Designing a nanobody against an ApeI dehydratase-like protein

The site on this target, an ApeI dehydratase-like domain-containing protein from Gammaproteobacteria, poses a problem of mixed chemistry. Nonpolar side chains from helices, strands and a loop lie alongside acidic groups and exposed backbone. A binder has to cover the greasy surface without stranding polar groups that give up their water. All structures and binding outcomes here are computed estimates, and none has been measured.

Target sequence: MNPAAHATVLRIAANHPSLPGHFPGQPIVPGVVLIDCVLQEAERWLQRPVHVLALPNAKFTAPLLPDQAAELQLKLDADELRFTLSRDGAALAQGLFRIAPMGNAAA

Starting nanobody: QVQLVESGGGLVQPGRSLRLSCAASGYPYDILFMAWYRQAPGKQRELVASIIGGRPAYYADSVKGRFTISRDNGKNTVYLQMNSLKPEDTAVYYCNVESENYWGQGTQVTVSS

A model of the two together, with the target as the first chain:
């Protein structure tokens, strides 16, 4: 089967409700917030719920600051949802989710 | 280095409840993904429930409505509340965080009349 792919821009505002309190001088988007945003974008793209069964790997190689734009690439192959987050050609984060079939599909 | 310690297993009668705990230590950052798996004798390990980020929990169909996964954000601890236990729930229960390489040693749950 041909893998599906989706690319979009991800930007998390400094006043995003999920960010921890402001850290003067060094605000960084936490990994939990990044993952929530990535999965939210995946649900928008796939137009269905995404339920994560495993996170076999995730790597965060550089920080994303609030209000910085990043390129998000999503690829779905069977039950494997891969994401890559980059900015100006440099990797910020990447990982692989193993996701459930559409929630009402039989195994 | 990461350590996971499960506790709370035991022998109970059908219809009763147990609460499992898993404490993760050695993680310098917030844990993103936490899950409970189980393995019955002669079977493959299967996902029971999972939490990722701030999203709603996921449950296997066989436990939905009976089991509840939750986490203590301040302690990197995940819980599994298991209600209305059935003999089919008999298994070793393992917790897992973020990587396929981080598993606890497991806690035995036996449901027998």
């Amino acid at each position: 089967m041909n893998p599906a792919a989706h690319a979009t821009v991800l930007r998390i505002a400094a006043n995003h409700p999920s960010l921890p309190g402001h850290f003067p001088g060094q605000p960084i988007v936490p990994g939990v917030v990044l993952i929530d945003c990535v999965l939210q974008e995946a649900e928008r793209w796939l137009q269905r719920p995404v339920h994560v069964l495993a996170l076999p790997n995730a790597k965060f190689t550089a920080p994303l600051l609030p209000d910085q734009a990043a390129e998000l690439q999503l690829k779905l192959d069977a039950d494997e949802l891969r994401f890559t987050l980059s900015r100006d050609g440099a990797a910020l984060a990447q990982g692989l989710f193993r996701i459930a079939p559409m929630g009402n599909a039989a195994a | 280095q990461v350590q996971l310690v499960e506790s709370g297993g035991g022998l109970v009668q059908p219809g009763r409840s147990l609460r499992l705990s898993c404490a993760a230590s050695g993680y310098p950052y917030d844990i993103l993904f936490m899950a409970w798996y189980r393995q019955a004798p002669g079977k493959q390990r299967e996902l029971v429930a999972s939490i990722i980020g701030g999203r709603p929990a996921y449950y296997a169909d066989s436990v939905k409505g009976r089991f509840t996964i939750s986490r203590d954000n301040g302690k990197n601890t995940v819980y599994l509340q298991m209600n209305s236990l059935k003999p089919e729930d008999t298994a070793v229960y393992y917790c897992n965080v973020e990587s396929e390489n981080y598993w606890g040693q497991g806690t035995q749950v036996t449901v027998s009349s």

Numbering runs sequentially along each chain and follows no antibody scheme. Mutations are always in the binder, and each trial is compared with the template, the best design so far.

At the start, the binder's CDR1 residues Leu32 and Phe33 cover nonpolar target surface. In CDR2, Ile52 meets the target's Ile35, Leu39, Val52 and Phe97, while Gly54 and Arg55 engage its acidic Asp36 and Glu43.

Trial 1. What do Gly54His in CDR2 and Glu98Asn in CDR3 do together?

Prediction: The variant is expected to bind far more tightly and becomes the template. Gly54 offers only a backbone hydrogen bond to the target's Asp36. Histidine keeps it, adds a side-chain bond to that carboxylate and rests against the target's Val32. Position 98 only grazes the target before and after. Histidine is the likelier source of the gain, but neither mutation is tested alone.

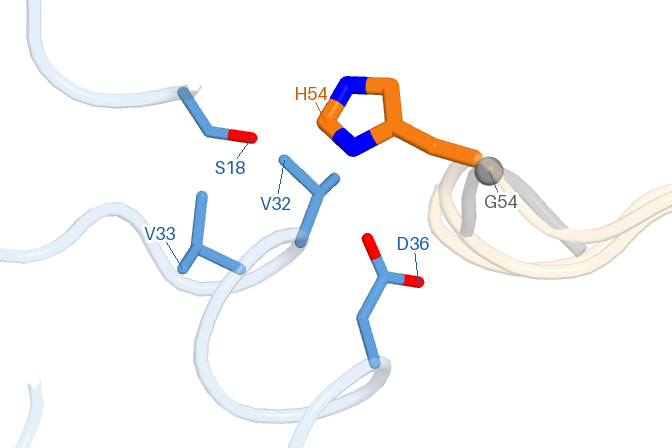
Gly54His near target Val32 and Asp36, with the old side chain gray, the new one orange and target residues blue. Throughout, dashed lines are the polar contacts of just the one model drawn; the description keeps to bonds found in a majority of the models.

Trial 2. How does Leu32Phe fare in CDR1?

Prediction: It is predicted to be harmless, with no clear gain, so the template stays. Phenylalanine keeps leucine's contacts with the target's Val32, Leu55 and Phe60 and also reaches Ile35. This patch apparently accepts either hydrophobic shape.

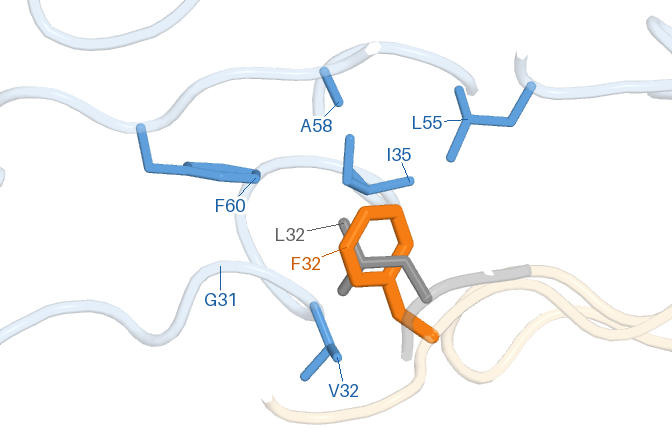
Leu32Phe among target Val32, Ile35, Leu55 and Phe60.

Trial 3. What follows from Phe33Tyr with Tyr58Trp in CDR2?

Prediction: This pair is predicted to bind far more weakly. Tyr33 still lies along the target loop from Val52 to Leu55 and adds a hydrogen bond to the Leu53 backbone. Trp58 touches the target's His51 and Leu53, as tyrosine does. These contacts do not explain the loss.

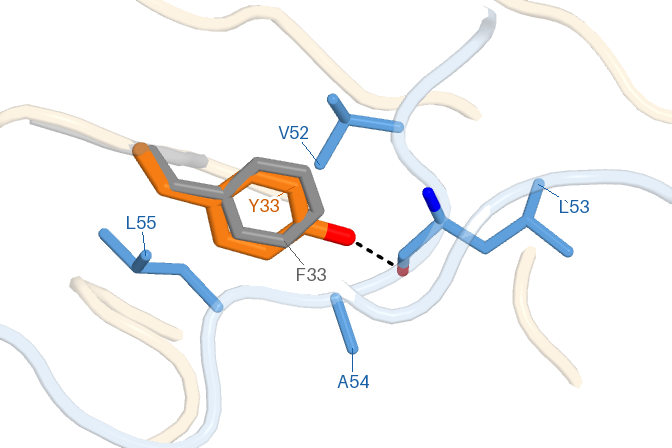
Phe33Tyr beside target Val52, Leu53, Ala54 and Leu55.

Trial 4. What happens with His54Tyr and, in CDR3, Ser99Arg?

Prediction: The variant is a much poorer predicted binder. Tyr54 touches the target's Ser18 and Val32 but loses the hydrogen bonds to Asp36. Arg99 trades serine's contact with the target's Asn57 for glancing ones nearby. Losing the Asp36 bonds plausibly contributes.

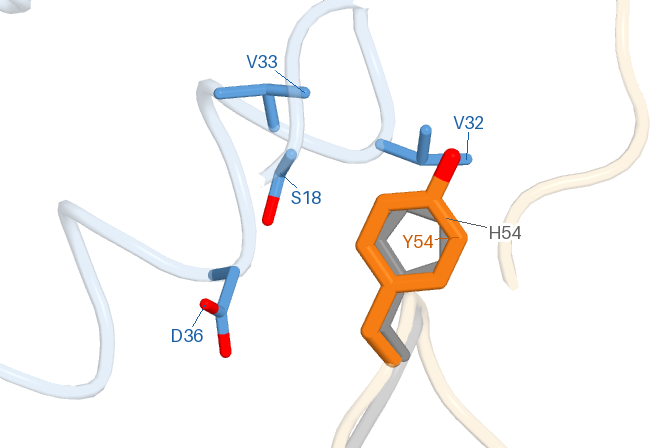
His54Tyr near target Ser18, Val32 and Asp36.

Trial 5. What is the effect of Arg55Leu?

Prediction: It is predicted to destabilize the complex greatly. Arg55 lies against the target's Leu39, forms a salt bridge with Glu43 and hydrogen-bonds to the Val50 backbone. Leucine cannot make those polar links, but the variant has no reliable modelled pose, so the cause remains open.

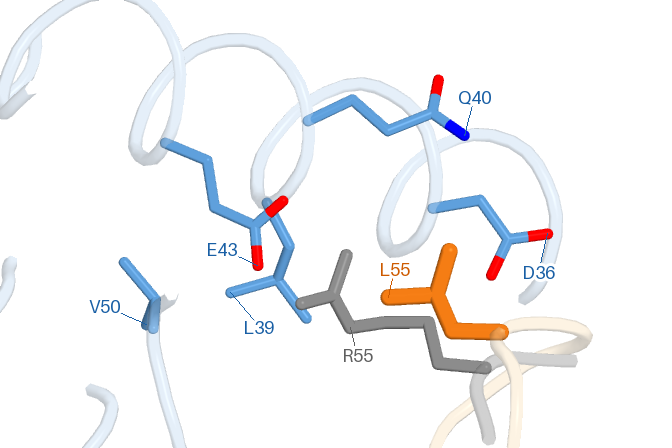
Arg55Leu near target Leu39, Glu43 and Val50.

Trial 6. What does His54Tyr do alone?

Prediction: The variant is predicted to bind worse. Tyrosine again exchanges the bonds to the target's Asp36 for contact with Ser18, suggesting that the compact imidazole is better placed to serve the carboxylate. The loss is smaller than in trial 4, so Ser99Arg probably adds a cost there.

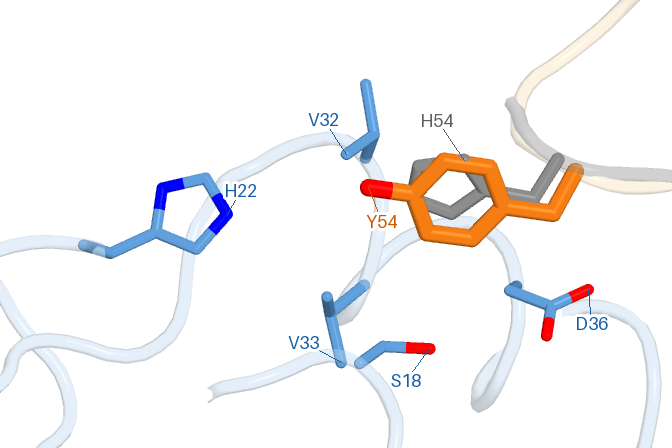
His54Tyr with target Ser18, His22, Val32 and Asp36.

Trial 7. And Phe33Tyr alone?

Prediction: This mutation is predicted to be very harmful. Tyr33 hydrogen-bonds to the backbone of the target's Val52 and Leu53 but loses contact with Leu55. Meanwhile the binder's Ser50 loses its bond to Val52, and its Tyr58 leaves Leu53. The hydroxyl may disturb the fit along this loop, and could alone account for trial 3. New hydrogen bonds need not be a net gain.

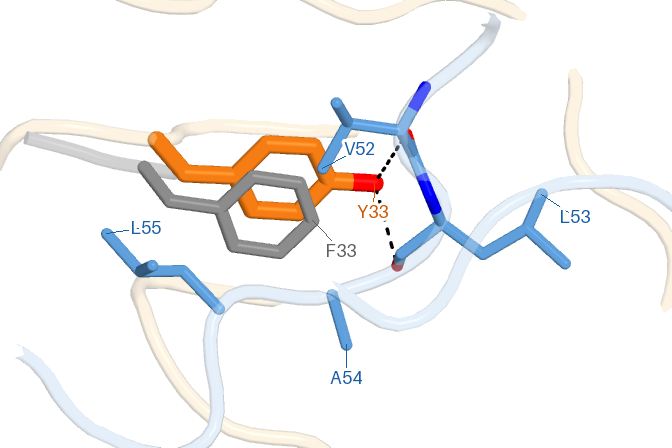
Phe33Tyr along the target loop from Val52 to Leu55.

Trial 8. How do Ser99Asp and Glu100Tyr change things in CDR3?

Prediction: Together they are predicted to bind more weakly. Where Glu100 merely brushes the target's Pro56, tyrosine lies against Ala54 and Pro56 and hydrogen-bonds to the target's Arg98. Asp99 loses serine's contact with the target's Asn57 and sits near Leu55 and Pro56. A charge beside those nonpolar residues may outweigh the added contacts.

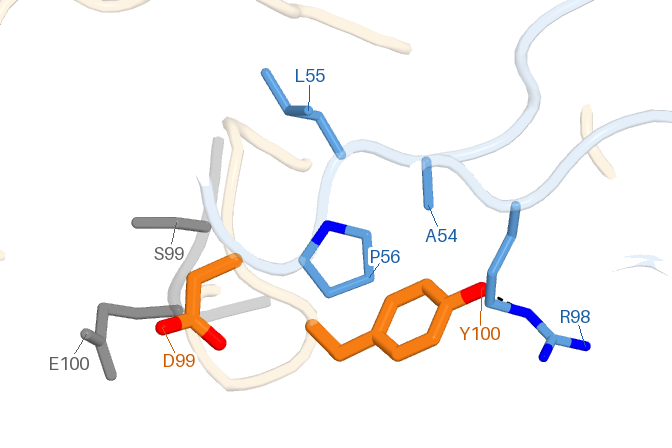
Ser99Asp and Glu100Tyr near target Ala54, Pro56 and Arg98, with the old binder laid onto the new pose.

Trial 9. What comes of pairing Leu32Glu with Phe33Tyr?

Prediction: The variant is predicted to bind far worse, and its placement is uncertain. A carboxylate should be costly where leucine meets the target's Val32, Leu55 and Phe60. However, Phe33Tyr is already a large predicted liability, so glutamate's share is unknown.

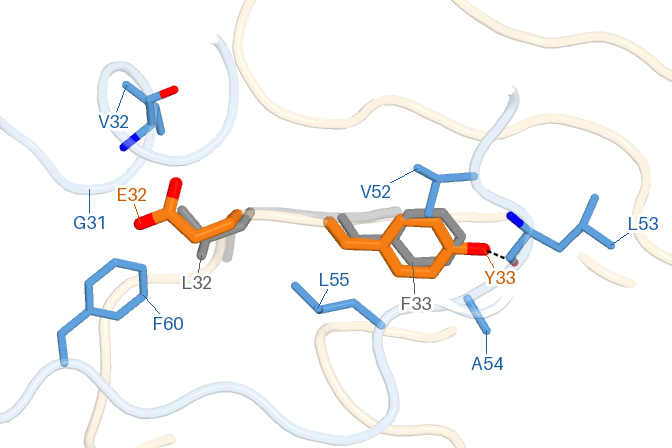
Leu32Glu and Phe33Tyr near target Val32, Leu53, Leu55 and Phe60.

Trial 10. What about Asn98Asp with Ser99Phe?

Prediction: A large destabilization of the complex is predicted, with no dependable pose. In the template, Asn98 skims the target's Leu55 and Ser99 touches its Asn57. Either the new charge or the new bulk could be responsible.

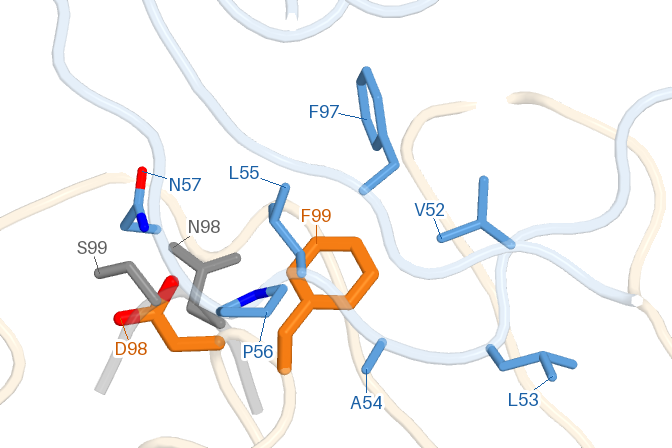
Asn98Asp and Ser99Phe near target Leu55, Pro56 and Asn57, with the variant laid onto the earlier design's pose.

Trial 11. What results from Ser50Ile and Tyr58Phe in CDR2?

Prediction: Far weaker binding is predicted. Ile50 touches the target's Leu53 but cannot replace serine's hydrogen bond to the Val52 backbone. Phe58 retains tyrosine's contacts with the target's His51 and Leu53. The lost backbone bond is the more evident suspect, though it is not isolated.

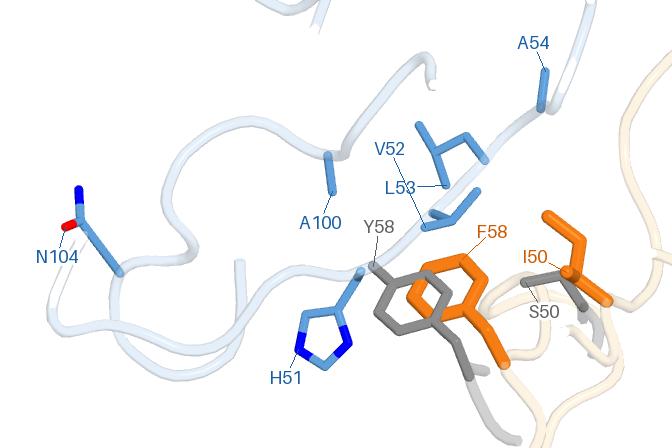
Ser50Ile and Tyr58Phe beside target His51, Val52 and Leu53.

Trial 12. What does Pro28Ile do in CDR1?

Prediction: It is predicted to be helpful, and the variant becomes the template. Neither residue touches the target consistently, so contacts offer no explanation. Removing proline's backbone constraint might let CDR1 settle differently.

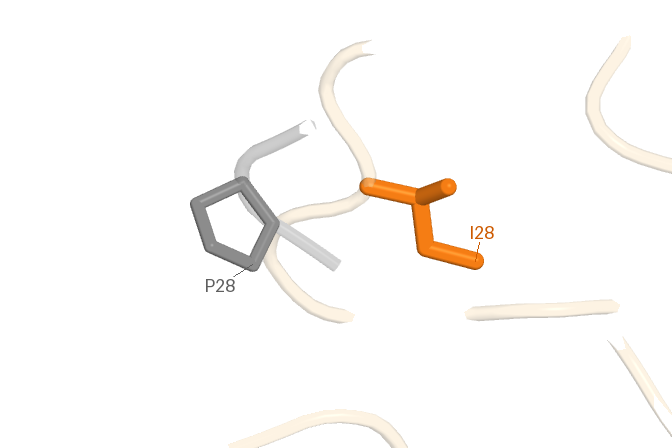
Pro28Ile, with the old binder laid onto the new pose and no target residue close enough to draw.

Trial 13. How do Ser99Gly and Asn101Asp fare in CDR3?

Prediction: Predicted binding is essentially unchanged, and the template is kept. Serine and glycine at 99 both just graze the target's Leu55 and Pro56, while position 101 makes no lasting contact. There seems to be little here to lose.

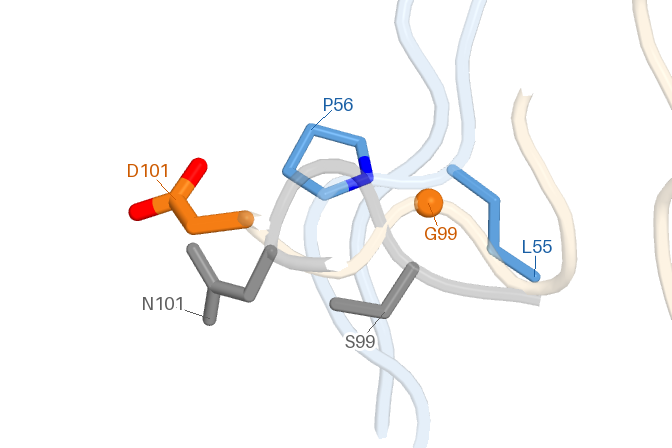
Ser99Gly and Asn101Asp, with target Leu55 and Pro56.

Trial 14. What happens with Arg55Tyr and Asn98Met?

Prediction: This is a far poorer predicted binder, without a trustworthy pose. Tyrosine replaces arginine beside the target's Leu39 and Glu43, and methionine replaces a residue with only marginal contact to the target's Leu55. A rigid ring may fit badly at binder position 55, but the effects cannot be separated.

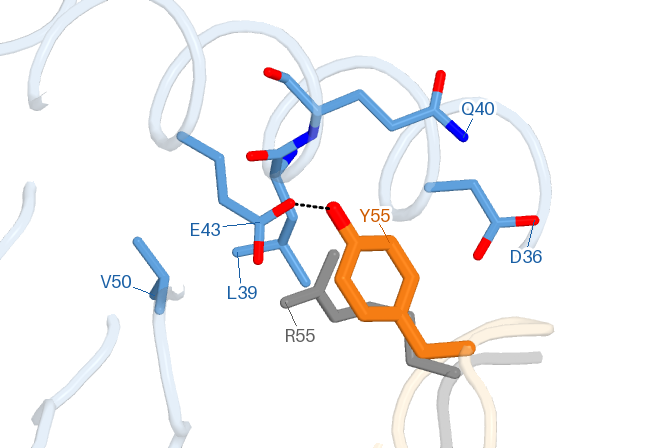
Arg55Tyr near target Leu39, Glu43 and Val50.

Trial 15. What is the effect of Phe33Ile with Glu100Ala?

Prediction: The pair is predicted to be harmless, and the template stays. Of phenylalanine's loop contacts, Ile33 keeps only the target's Ala54. Ala100 gives up glutamate's contacts, including a salt bridge to the target's Arg98 seen in this template. The binder's framework Tyr37 loses its bond to the target's Leu53 backbone, while its Ser99 gains one to the Leu55 backbone, perhaps compensating. Neither the ring nor the salt bridge appears indispensable.

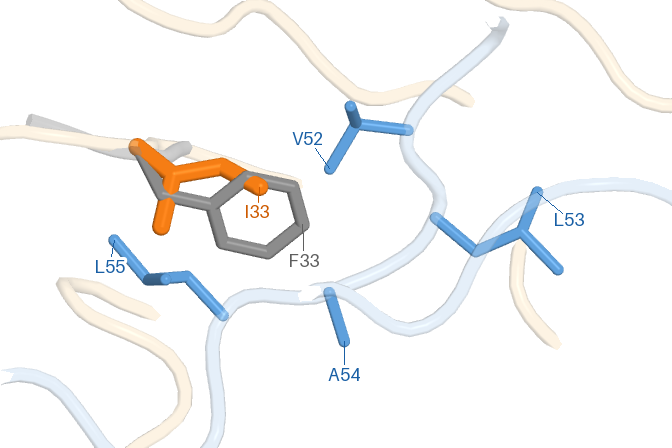
Phe33Ile beside target Val52, Leu53, Ala54 and Leu55.

Trial 16. What follows from Leu32Pro and Tyr58His?

Prediction: The variant is predicted to bind much more weakly. Pro32 touches the target's Val32, Ile35 and Phe60 but misses Leu55. His58 keeps only faint contact with the target's Leu53, losing His51 and Ala106. The binder's Ser50 also loses its bond to the target's Val52. Its Asp30 gains bonds to the target's Gly31 and Val32 backbone, which apparently cannot offset the poorer hold on the loop.

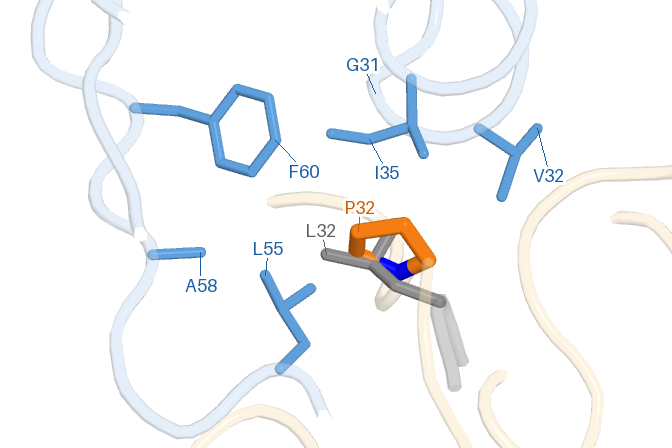
Leu32Pro among target Val32, Ile35, Leu55 and Phe60.

Trial 17. How does Ile52Met fare?

Prediction: It is predicted to be severely harmful. Methionine keeps the target's Ile35, Val52 and Phe97 but exchanges Leu39 for Leu55. Both side chains are nonpolar, so this pocket probably selects for shape, preferring compact, branched isoleucine to a flexible chain.

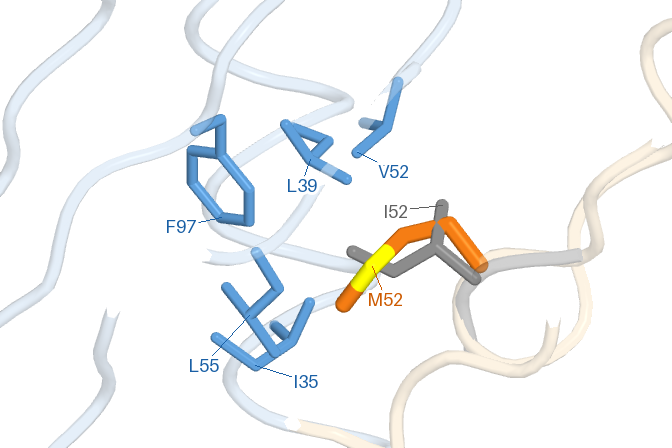
Ile52Met among target Ile35, Leu39, Val52, Leu55 and Phe97.

Trial 18. What do Ile52Leu and His54Arg do together?

Prediction: They are predicted to destabilize the complex strongly, and no convincing pose emerges. Leucine shifts the branch point in the nonpolar pocket. Arginine could pair with the target's Asp36 but is much longer than histidine. Either change might spoil the fit.

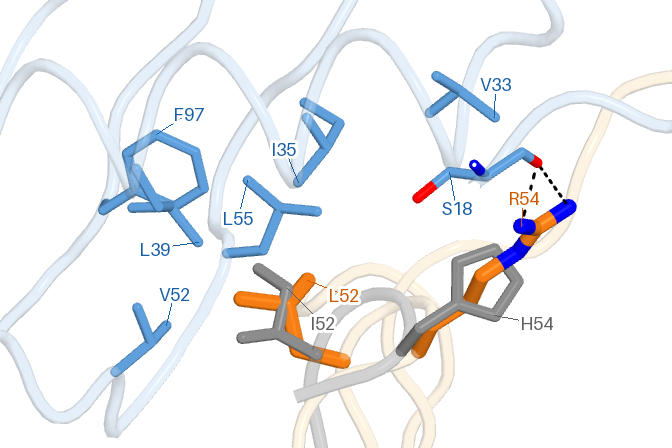
Ile52Leu and His54Arg near target Ser18, Ile35, Leu39 and Phe97.

Trial 19. What is the effect of Arg55Val?

Prediction: The variant is predicted to bind better and becomes the template. Valine gives up the salt bridge to the target's Glu43 and the bond to Val50, and simply rests against Leu39 and Glu43. The binder's Pro56 and Ala57 now engage the target's His51, and its Asp30 bonds to the Gly31 backbone. Some contacts go, including the bond from the binder's Tyr37 to the target's Leu53.

The salt bridge is therefore dispensable in the model. Short, beta-branched valine may let CDR2 settle in a way that leucine and tyrosine do not, although leucine is tried on an earlier template and tyrosine only in a pair.

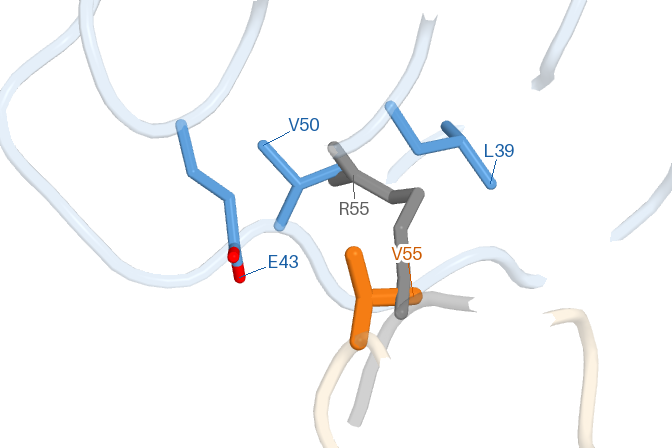
Arg55Val near target Leu39, Glu43 and Val50, with the old binder laid onto the new pose.

The best design overall carries Pro28Ile, Gly54His, Arg55Val and Glu98Asn. It is predicted to bind far more tightly than the starting nanobody, and its interface is modelled with confidence.

Final sequence: QVQLVESGGGLVQPGRSLRLSCAASGYIYDILFMAWYRQAPGKQRELVASIIGHVPAYYADSVKGRFTISRDNGKNTVYLQMNSLKPEDTAVYYCNVNSENYWGQGTQVTVSS

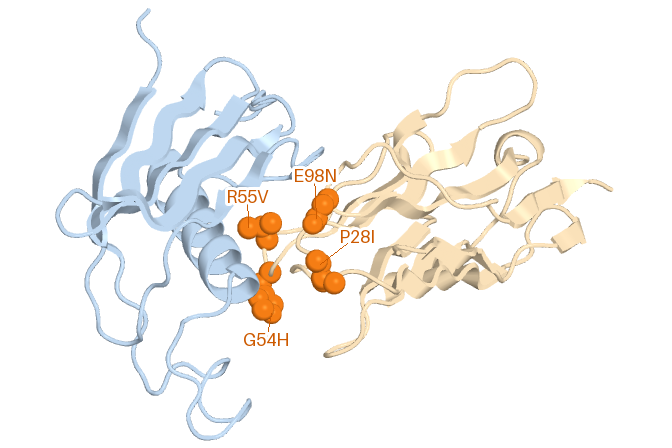
The final complex, with the target pale blue, the binder pale orange and side chains that differ from the start as orange spheres.

For this target, the predictions favor a closely fitted nonpolar core with a few well-placed hydrogen bonds. Binder position 52 calls for isoleucine against the target's Ile35, Leu39, Val52 and Phe97. Position 32 takes leucine or phenylalanine, and position 33 takes phenylalanine or, at least alongside Glu100Ala, isoleucine. His54 suits the target's Asp36, and Val55 suits the surface at Leu39 and Glu43. Ser50 and Tyr58 seem worth keeping along the target loop from His51 to Leu53, and isoleucine is preferred to proline at binder position 28.

The predictions disfavor tyrosine at binder positions 33 and 54, methionine at 52 and leucine at 55. On the less certain evidence of paired mutations, they also argue against charge or proline at 32 and against charge or bulk at 99. Throughout, fit appears to matter more than adding a hydrogen bond or keeping a salt bridge.